The target is an ABM domain-containing protein from the Bacteroidota/Chlorobiota group.

Target sequence: MRKFLFEITYSINPKMRDEYLGVINQMKEIINAREGIQYSVFESDKSKNNFTEIFLCDSEEVYDKLEEEEHERLNPLNERIVMEFAIQKKTFYTTKHEV

Starting binder sequence: SLLFRLLKLLGRGPLYDYVKSSVEEFKRKVENADRDEFLRLMEEQLEKVKERIIKYASSFDDGDSSDAYFIYRRLKRLLRRYMRERFDDA

A model of the two together, with the target as the first chain:
Amino acid sequence: MRKFLFEITYSINPKMRDEYLGVINQMKEIINAREGIQYSVFESDKSKNNFTEIFLCDSEEVYDKLEEEEHERLNPLNERIVMEFAIQKKTFYTTKHEV
Amino acid sequence: SLLFRLLKLLGRGPLYDYVKSSVEEFKRKVENADRDEFLRLMEEQLEKVKERIIKYASSFDDGDSSDAYFIYRRLKRLLRRYMRERFDDA
């Protein structure tokens, strides 16, 4: 199986930084408890309050299962990211497979 | 779901609403379908959604057709997963 990498980048409201980081800590706890996935979040050196969420999965199927899930704990956290924290109208993402 | 979060983060609210309602419509249509009918309804729904996603992508000045293709592919994988989970009971 080839590993699968999903990355998504967006900026947040600077006034909400501490709350955002608190939500991210909860997401790390929940997602990293799952088998076959490593979840990390990095801040851009060039752009303060610009973050990339990284999902490194043992396979694309592992990511697909997380993607389709209506997860009781993750859903409200994801909603807060979209509704409270993210400020750029333009977000970008990439997908990659291990070679 | 992360697909719907992605659509919201990309600023694709109308597309998010459409994709969500299309999945709900499909789930109702296949409620009592056998494997052959499920597959037929899935292909029919995917073709309908493909046309709409392409039209959506072409209607925005800053629209990106690669996003339309990616969203369609993820939706296709989602529906195929529903089929496997329902009928792959060996």
């Amino acid at each position: 199986m080839r590993k699968f990498l999903f990355e998504i980048t967006y900026s947040i409201n600077p006034k909400m930084r501490d709350e955002y980081l608190g939500v991210i800590n909860q997401m790390k706890e929940i997602i990293n408890a799952r088998e076959g996935i490593q979840y990390s979040v990095f801040e851009s050196d060039k752009s303060k309050n610009n973050f990339t969420e990284i999902f490194l999965c043992d396979s694309e199927e592992v990511y697909d299962k997380l993607e389709e899930e209506e997860h009781e704990r993750l859903n409200p956290l994801n909603e807060r990211i979209v509704m409270e924290f993210a400020i750029q109208k333009k977000t970008f993402y990439t997908t990659k497979h291990e070679v | 779901s992360l697909l719907f979060r992605l659509l919201k983060l990309l600023g694709r609210g109308p597309l998010y609403d459409y994709v969500k309602s299309s999945v709900e419509e499909f789930k109702r249509k296949v409620e009592n379908a056998d494997r052959d009918e499920f597959l037929r309804l899935m292909e029919e729904q995917l073709e309908k959604v493909k046309e709409r996603i392409i039209k959506y992508a072409s209607s925005f000045d800053d629209g990106d057709s690669s996003d339309a293709y990616f969203i369609y592919r993820r939706l296709k994988r989602l529906l195929r997963r529903y089929m496997r989970e329902r009928f792959d009971d060996a």

All structures and binding outcomes described here are computed predictions, not measurements.

The first mutant carries R74Y, in helix 4 of the binder, and ranks worse than the starting design. Arg74 forms salt bridges with the target's Glu60, Asp64 and Glu67 and lies against its Tyr63. With tyrosine there, the model cannot place the binder with confidence. A neutral ring probably cannot replace a long, positive side chain among so many carboxylates, and the start remains the working design.

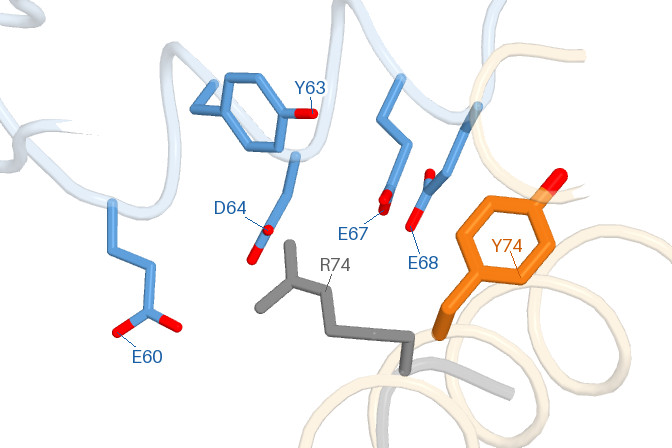
R74Y near target Glu60, Tyr63, Asp64 and Glu67, with the old side chain gray, the new one orange and target residues blue. Each close-up shows one of several predicted models, with close polar atoms joined by dashes; the text follows the consensus of the predictions, so the two can differ.

K8Q, in helix 1, leaves predicted affinity about the same. Lysine and glutamine both rest against target Val82, although binder Leu2 loses touch with target Tyr63 in the mutant. The contact with Val82 apparently needs no charge. The substitution is not kept.

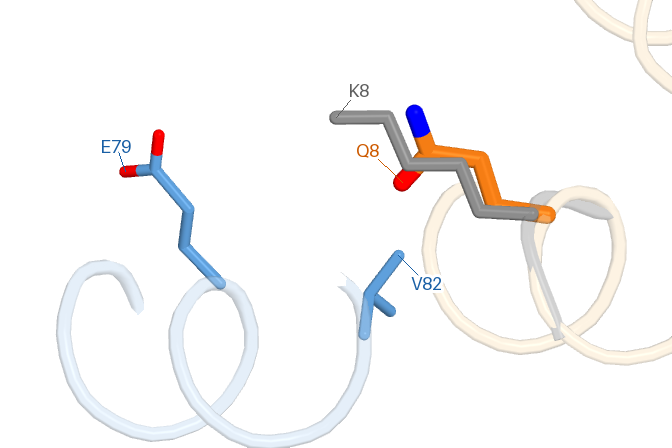
K8Q beside target Glu79 and Val82.

With R5G, also in helix 1, the design is less likely to bind, by the model. Arg5 pairs with target Glu53, hydrogen-bonds to Asn78 and packs against Asn78 and Val82. The glycine mutant has no reliable docked position. Glycine removes the whole side chain and tends to destabilize helices, and either effect could contribute. Arg5 stays.

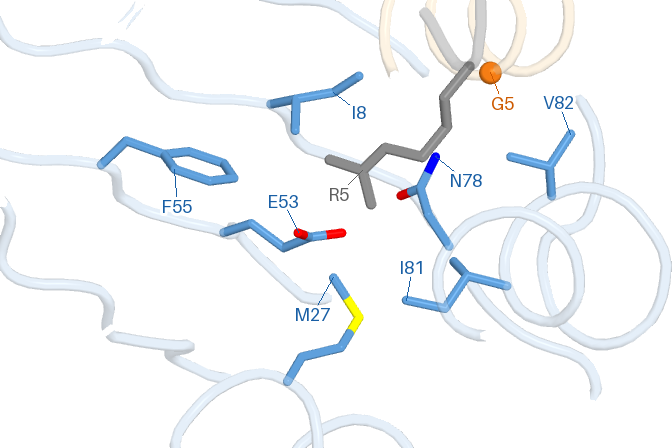
R5G with target Glu53, Asn78, Val82 and their neighbors.

The next mutant combines L2I in helix 1 with R81I in helix 4 and is disfavored by the calculation. Leu2 nestles among target Phe55, Tyr63, Leu66 and Glu67, with a main-chain hydrogen bond to Glu67. Arg81 lies against target Lys65 and Glu68 and forms a salt bridge with the latter. The mutant's placement is too uncertain to read new contacts, and neither substitution can be singled out. Both are dropped.

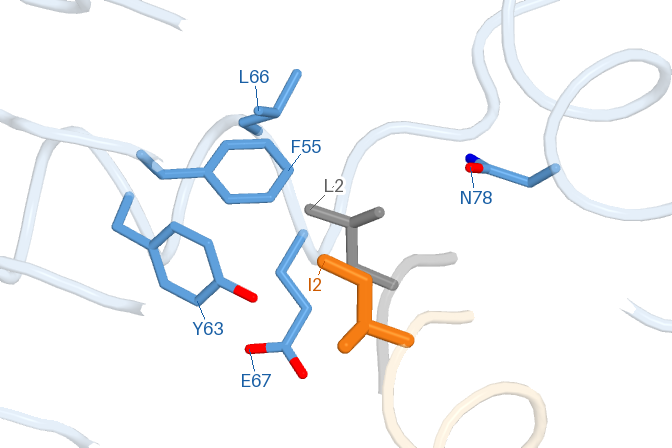
L2I among target Phe55, Tyr63, Leu66 and Glu67.

E85K, in helix 4, gives a better predicted binder. Glu85 places a negative charge close to target Glu68, whereas Lys85 forms a salt bridge with it. Turning repulsion into attraction plausibly outweighs the contact that binder Leu78 loses with the same glutamate. This mutant becomes the working design.

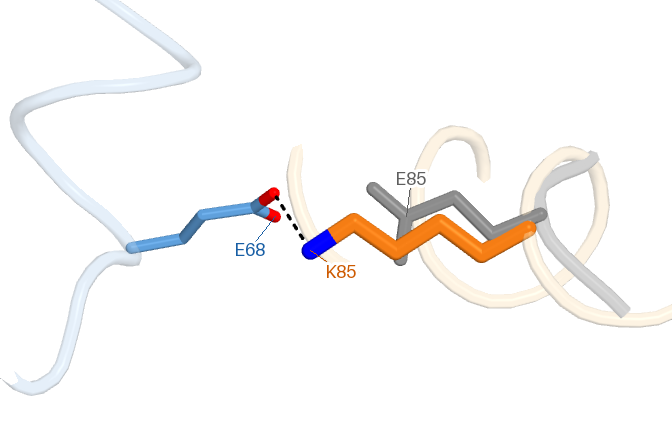
E85K next to target Glu68.

Predicted affinity is lower when R77G is made in helix 4 of that design. Arg77 packs against target Glu60 and Asp64 and pairs with their charges, while glycine keeps no lasting contact. The binder's Arg81 and Lys85 also lose their salt bridges to target Glu61 and Glu68, respectively. This suggests that Arg77 helps seat the helix along the acidic surface, so it is retained.

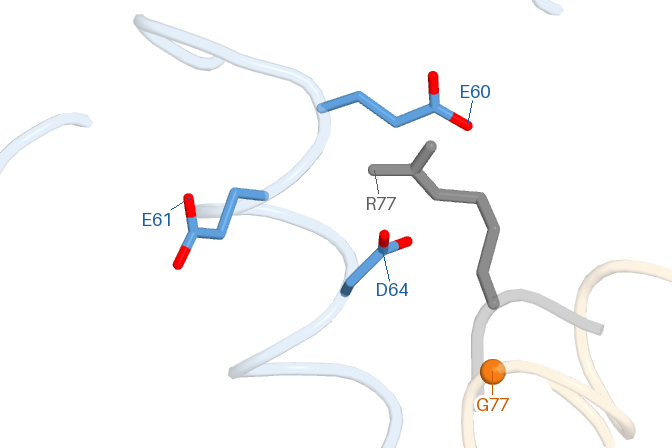
R77G facing target Glu60, Glu61 and Asp64.

K8Q, now made alongside Lys85, ranks worse. In this working design Lys8 has a salt bridge with target Glu79. Glutamine gives it up, keeping the Val82 contact and adding a hydrogen bond involving the backbone with target Gln88. The link from binder Lys85 to target Glu68 also disappears. The lost charge pairs may explain why a previously neutral substitution now has a cost, and it is set aside.

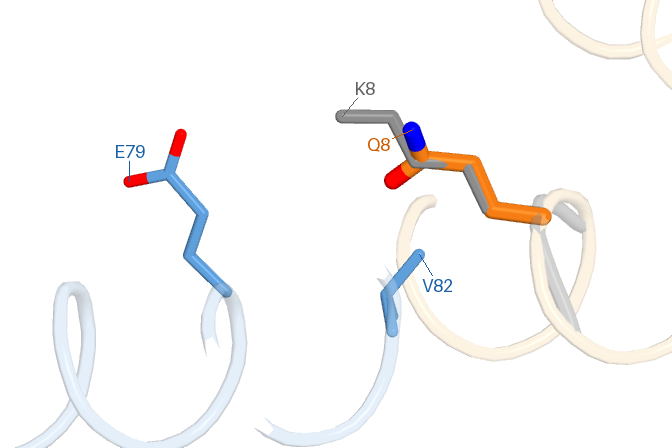
K8Q near target Glu79 and Val82.

The calculation favors R81V. Arg81 forms salt bridges with target Glu61 and Glu68 and touches Asp64 and Lys65, while valine simply packs against Asp64 and Glu68. Nearby, binder Arg77 picks up the pairing with Glu61, and Leu78 regains contact with Glu68. A compact side chain may let these neighbors settle, in which case losing a salt bridge need not hurt. Val81 joins Lys85 in the working design.

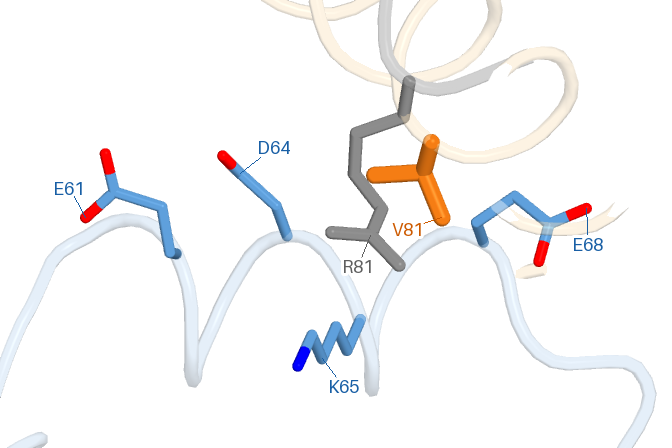
R81V with target Glu61, Asp64, Lys65 and Glu68.

A mutant with both L78I and R84K, in helix 4, is more likely to bind, by the model. Where Leu78 touches target Glu68, isoleucine reaches Glu67 as well. Arg84 has no persistent partner, and Lys84 only grazes target Glu61. Broader packing at position 78 is a possible explanation, but the substitutions are not tested separately, so the gain belongs to the pair. Both enter the working design.

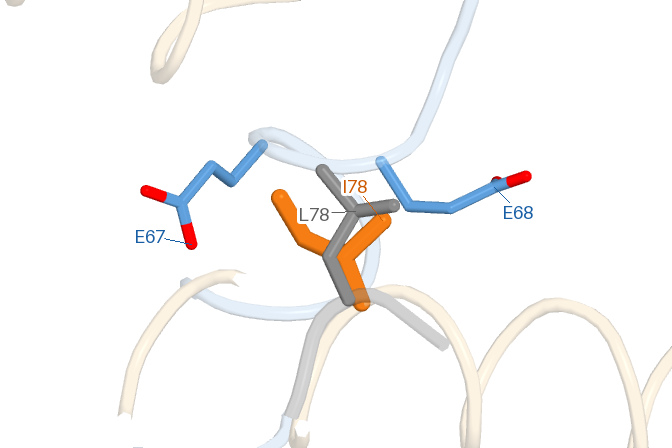
L78I beside target Glu67 and Glu68.

L2I on its own makes a poorer predicted binder. Isoleucine still meets target Phe55, Tyr63 and Leu66 but loses leucine's packing and main-chain hydrogen bond with Glu67. Some contacts form elsewhere, including a backbone hydrogen bond from binder Leu3 to Glu67, while binder Leu9 separates from target Ile8. Isoleucine branches closer to the backbone than leucine, and that shape seems to fit this pocket less well. Leu2 is kept.

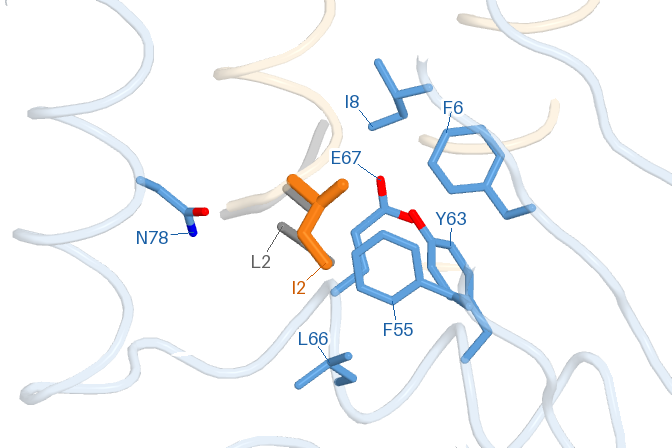
L2I amid target Phe55, Tyr63, Leu66, Glu67 and nearby residues.

R77G, repeated in the current working design, ranks far worse. The arginine's salt bridges to target Glu60 and Asp64 vanish, and glycine scarcely reaches Asp64. At the binder's N-terminus, Leu2 and Leu3 stop packing against target Glu67 as the hydrogen bonds there rearrange. With position 81 no longer charged, the helix may depend more heavily on Arg77. The working design is unchanged.

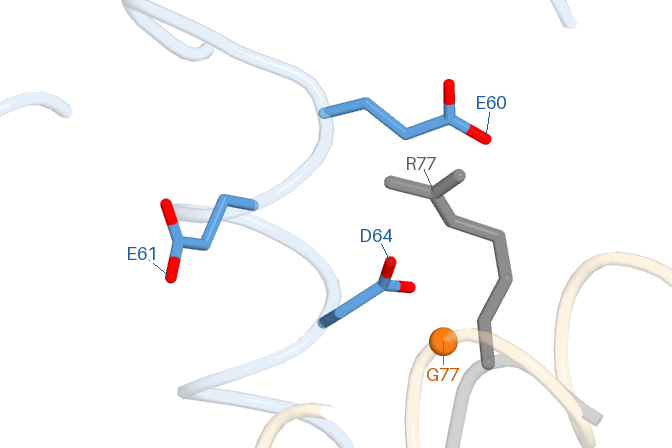
R77G opposite target Glu60, Glu61 and Asp64.

Combining L2I with R77G yields lower predicted affinity than the working design. Ile2 retains target Phe55 and Leu66 but not Tyr63, and Gly77 again lacks the salt bridges to Glu60 and Asp64. Binder Ser1 gains hydrogen bonds to target Glu67 and Asn75. The decline is smaller than with R77G alone, which the contacts do not clearly explain. Neither substitution is adopted.

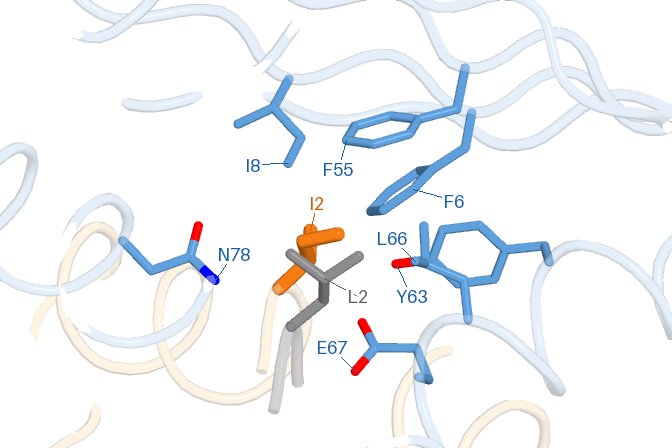
L2I with target Phe55, Tyr63, Leu66, Glu67 and surrounding residues.

The pairing of K8Q with R77G is strongly disfavored by the calculation. Gln8 trades the salt bridge with target Glu79 for a backbone hydrogen bond with Gln88, and Gly77 leaves target Glu60 and Asp64 without their arginine partner. Since R77G alone causes a similarly large drop, it could account for the result. The mutant is discarded.

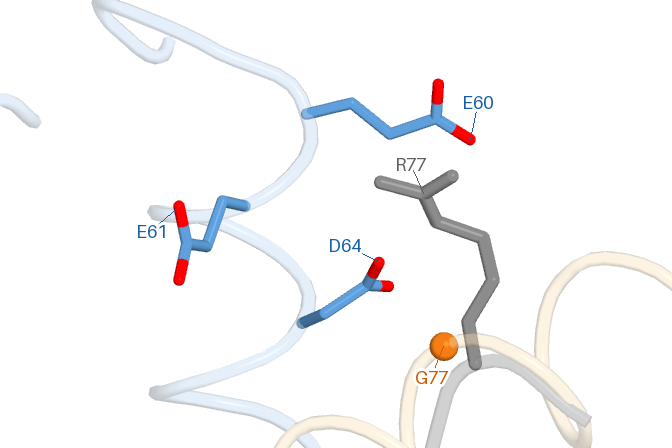
R77G near target Glu60, Glu61 and Asp64.

Q45K in helix 3, together with Y69E in helix 4, ranks about level with the working design. Neither binder position holds a steady contact with the target, before or after substitution. Charges added away from the interface appear to matter little here, and the pair is not carried forward.

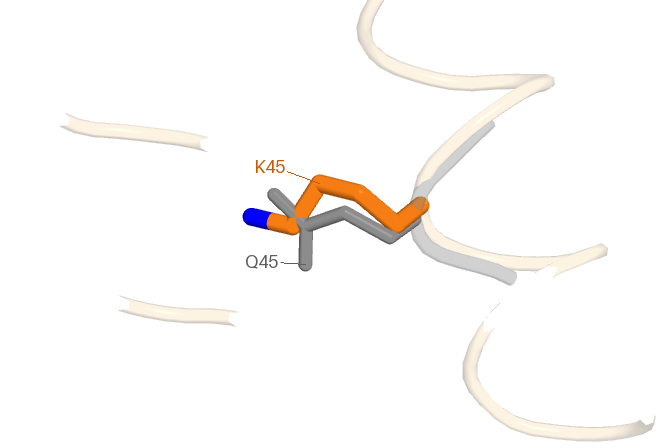
Q45K, with no target residue close enough to be drawn.

When K8Q is made alone in this working design, predicted affinity is essentially unchanged. Glutamine again keeps target Val82, loses Glu79 and gains the backbone hydrogen bond with Gln88. This time binder Lys85 keeps its salt bridge. The Glu79 pairing therefore looks dispensable, and the earlier penalty may reflect the accompanying loss at Lys85. With nothing gained, Lys8 stays.

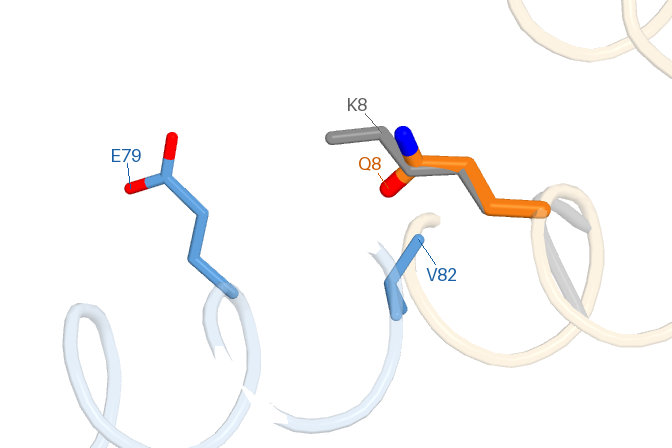
K8Q alongside target Glu79 and Val82.

R77V produces a much poorer predicted binder. Valine packs against target Asp64 and Glu67 but cannot reproduce the arginine's salt bridges to Glu60 and Asp64, and binder Leu2 loses contact with target Phe55. Since valine and glycine both fare badly, the position seems to need reach and positive charge, beyond merely having a side chain. The substitution is rejected.

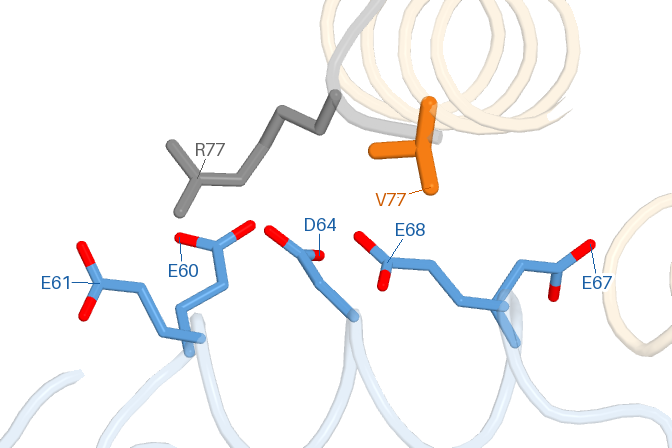
R77V among target Glu60, Glu61, Asp64, Glu67 and Glu68.

The best design overall carries L78I, R81V, R84K and E85K. It ranks far better than the start, and its interface is predicted with confidence.

Final binder sequence: SLLFRLLKLLGRGPLYDYVKSSVEEFKRKVENADRDEFLRLMEEQLEKVKERIIKYASSFDDGDSSDAYFIYRRLKRILRVYMKKRFDDA

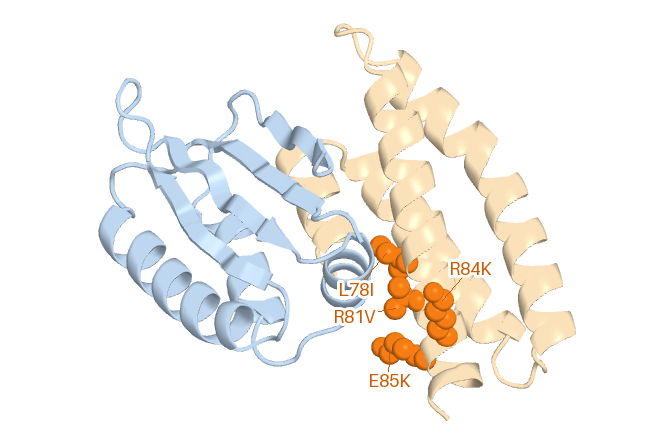
The final complex, with the target pale blue, the binder pale orange and side chains that differ from the start shown as orange spheres.

The predictions favor a binder that covers the target's hydrophobic surface with helix 1 and meets its acidic helix with helix 4. In helix 1, leucine is preferred to isoleucine at position 2, against target Phe55, Tyr63 and Leu66. Arg5 supplies a long, charged side chain for target Glu53 and Asn78, while position 8 usually tolerates glutamine in place of lysine. Binder Leu6, Leu9, Leu10 and Phe70 cover target strand residues including Phe6, Ile8, Tyr10 and Tyr93, although these binder positions are never varied.

In helix 4, the calculation favors arginines at positions 74 and 77, facing target Glu60 and Asp64, and lysine at 85, facing Glu68. Between them, valine suits position 81, and isoleucine at 78 is favored in combination with Lys84. The changes to avoid, by the model, are glycine at position 5, isoleucine at 2, uncharged replacements for Arg74 or Arg77, and an acidic side chain at 85 beside the target's Glu68.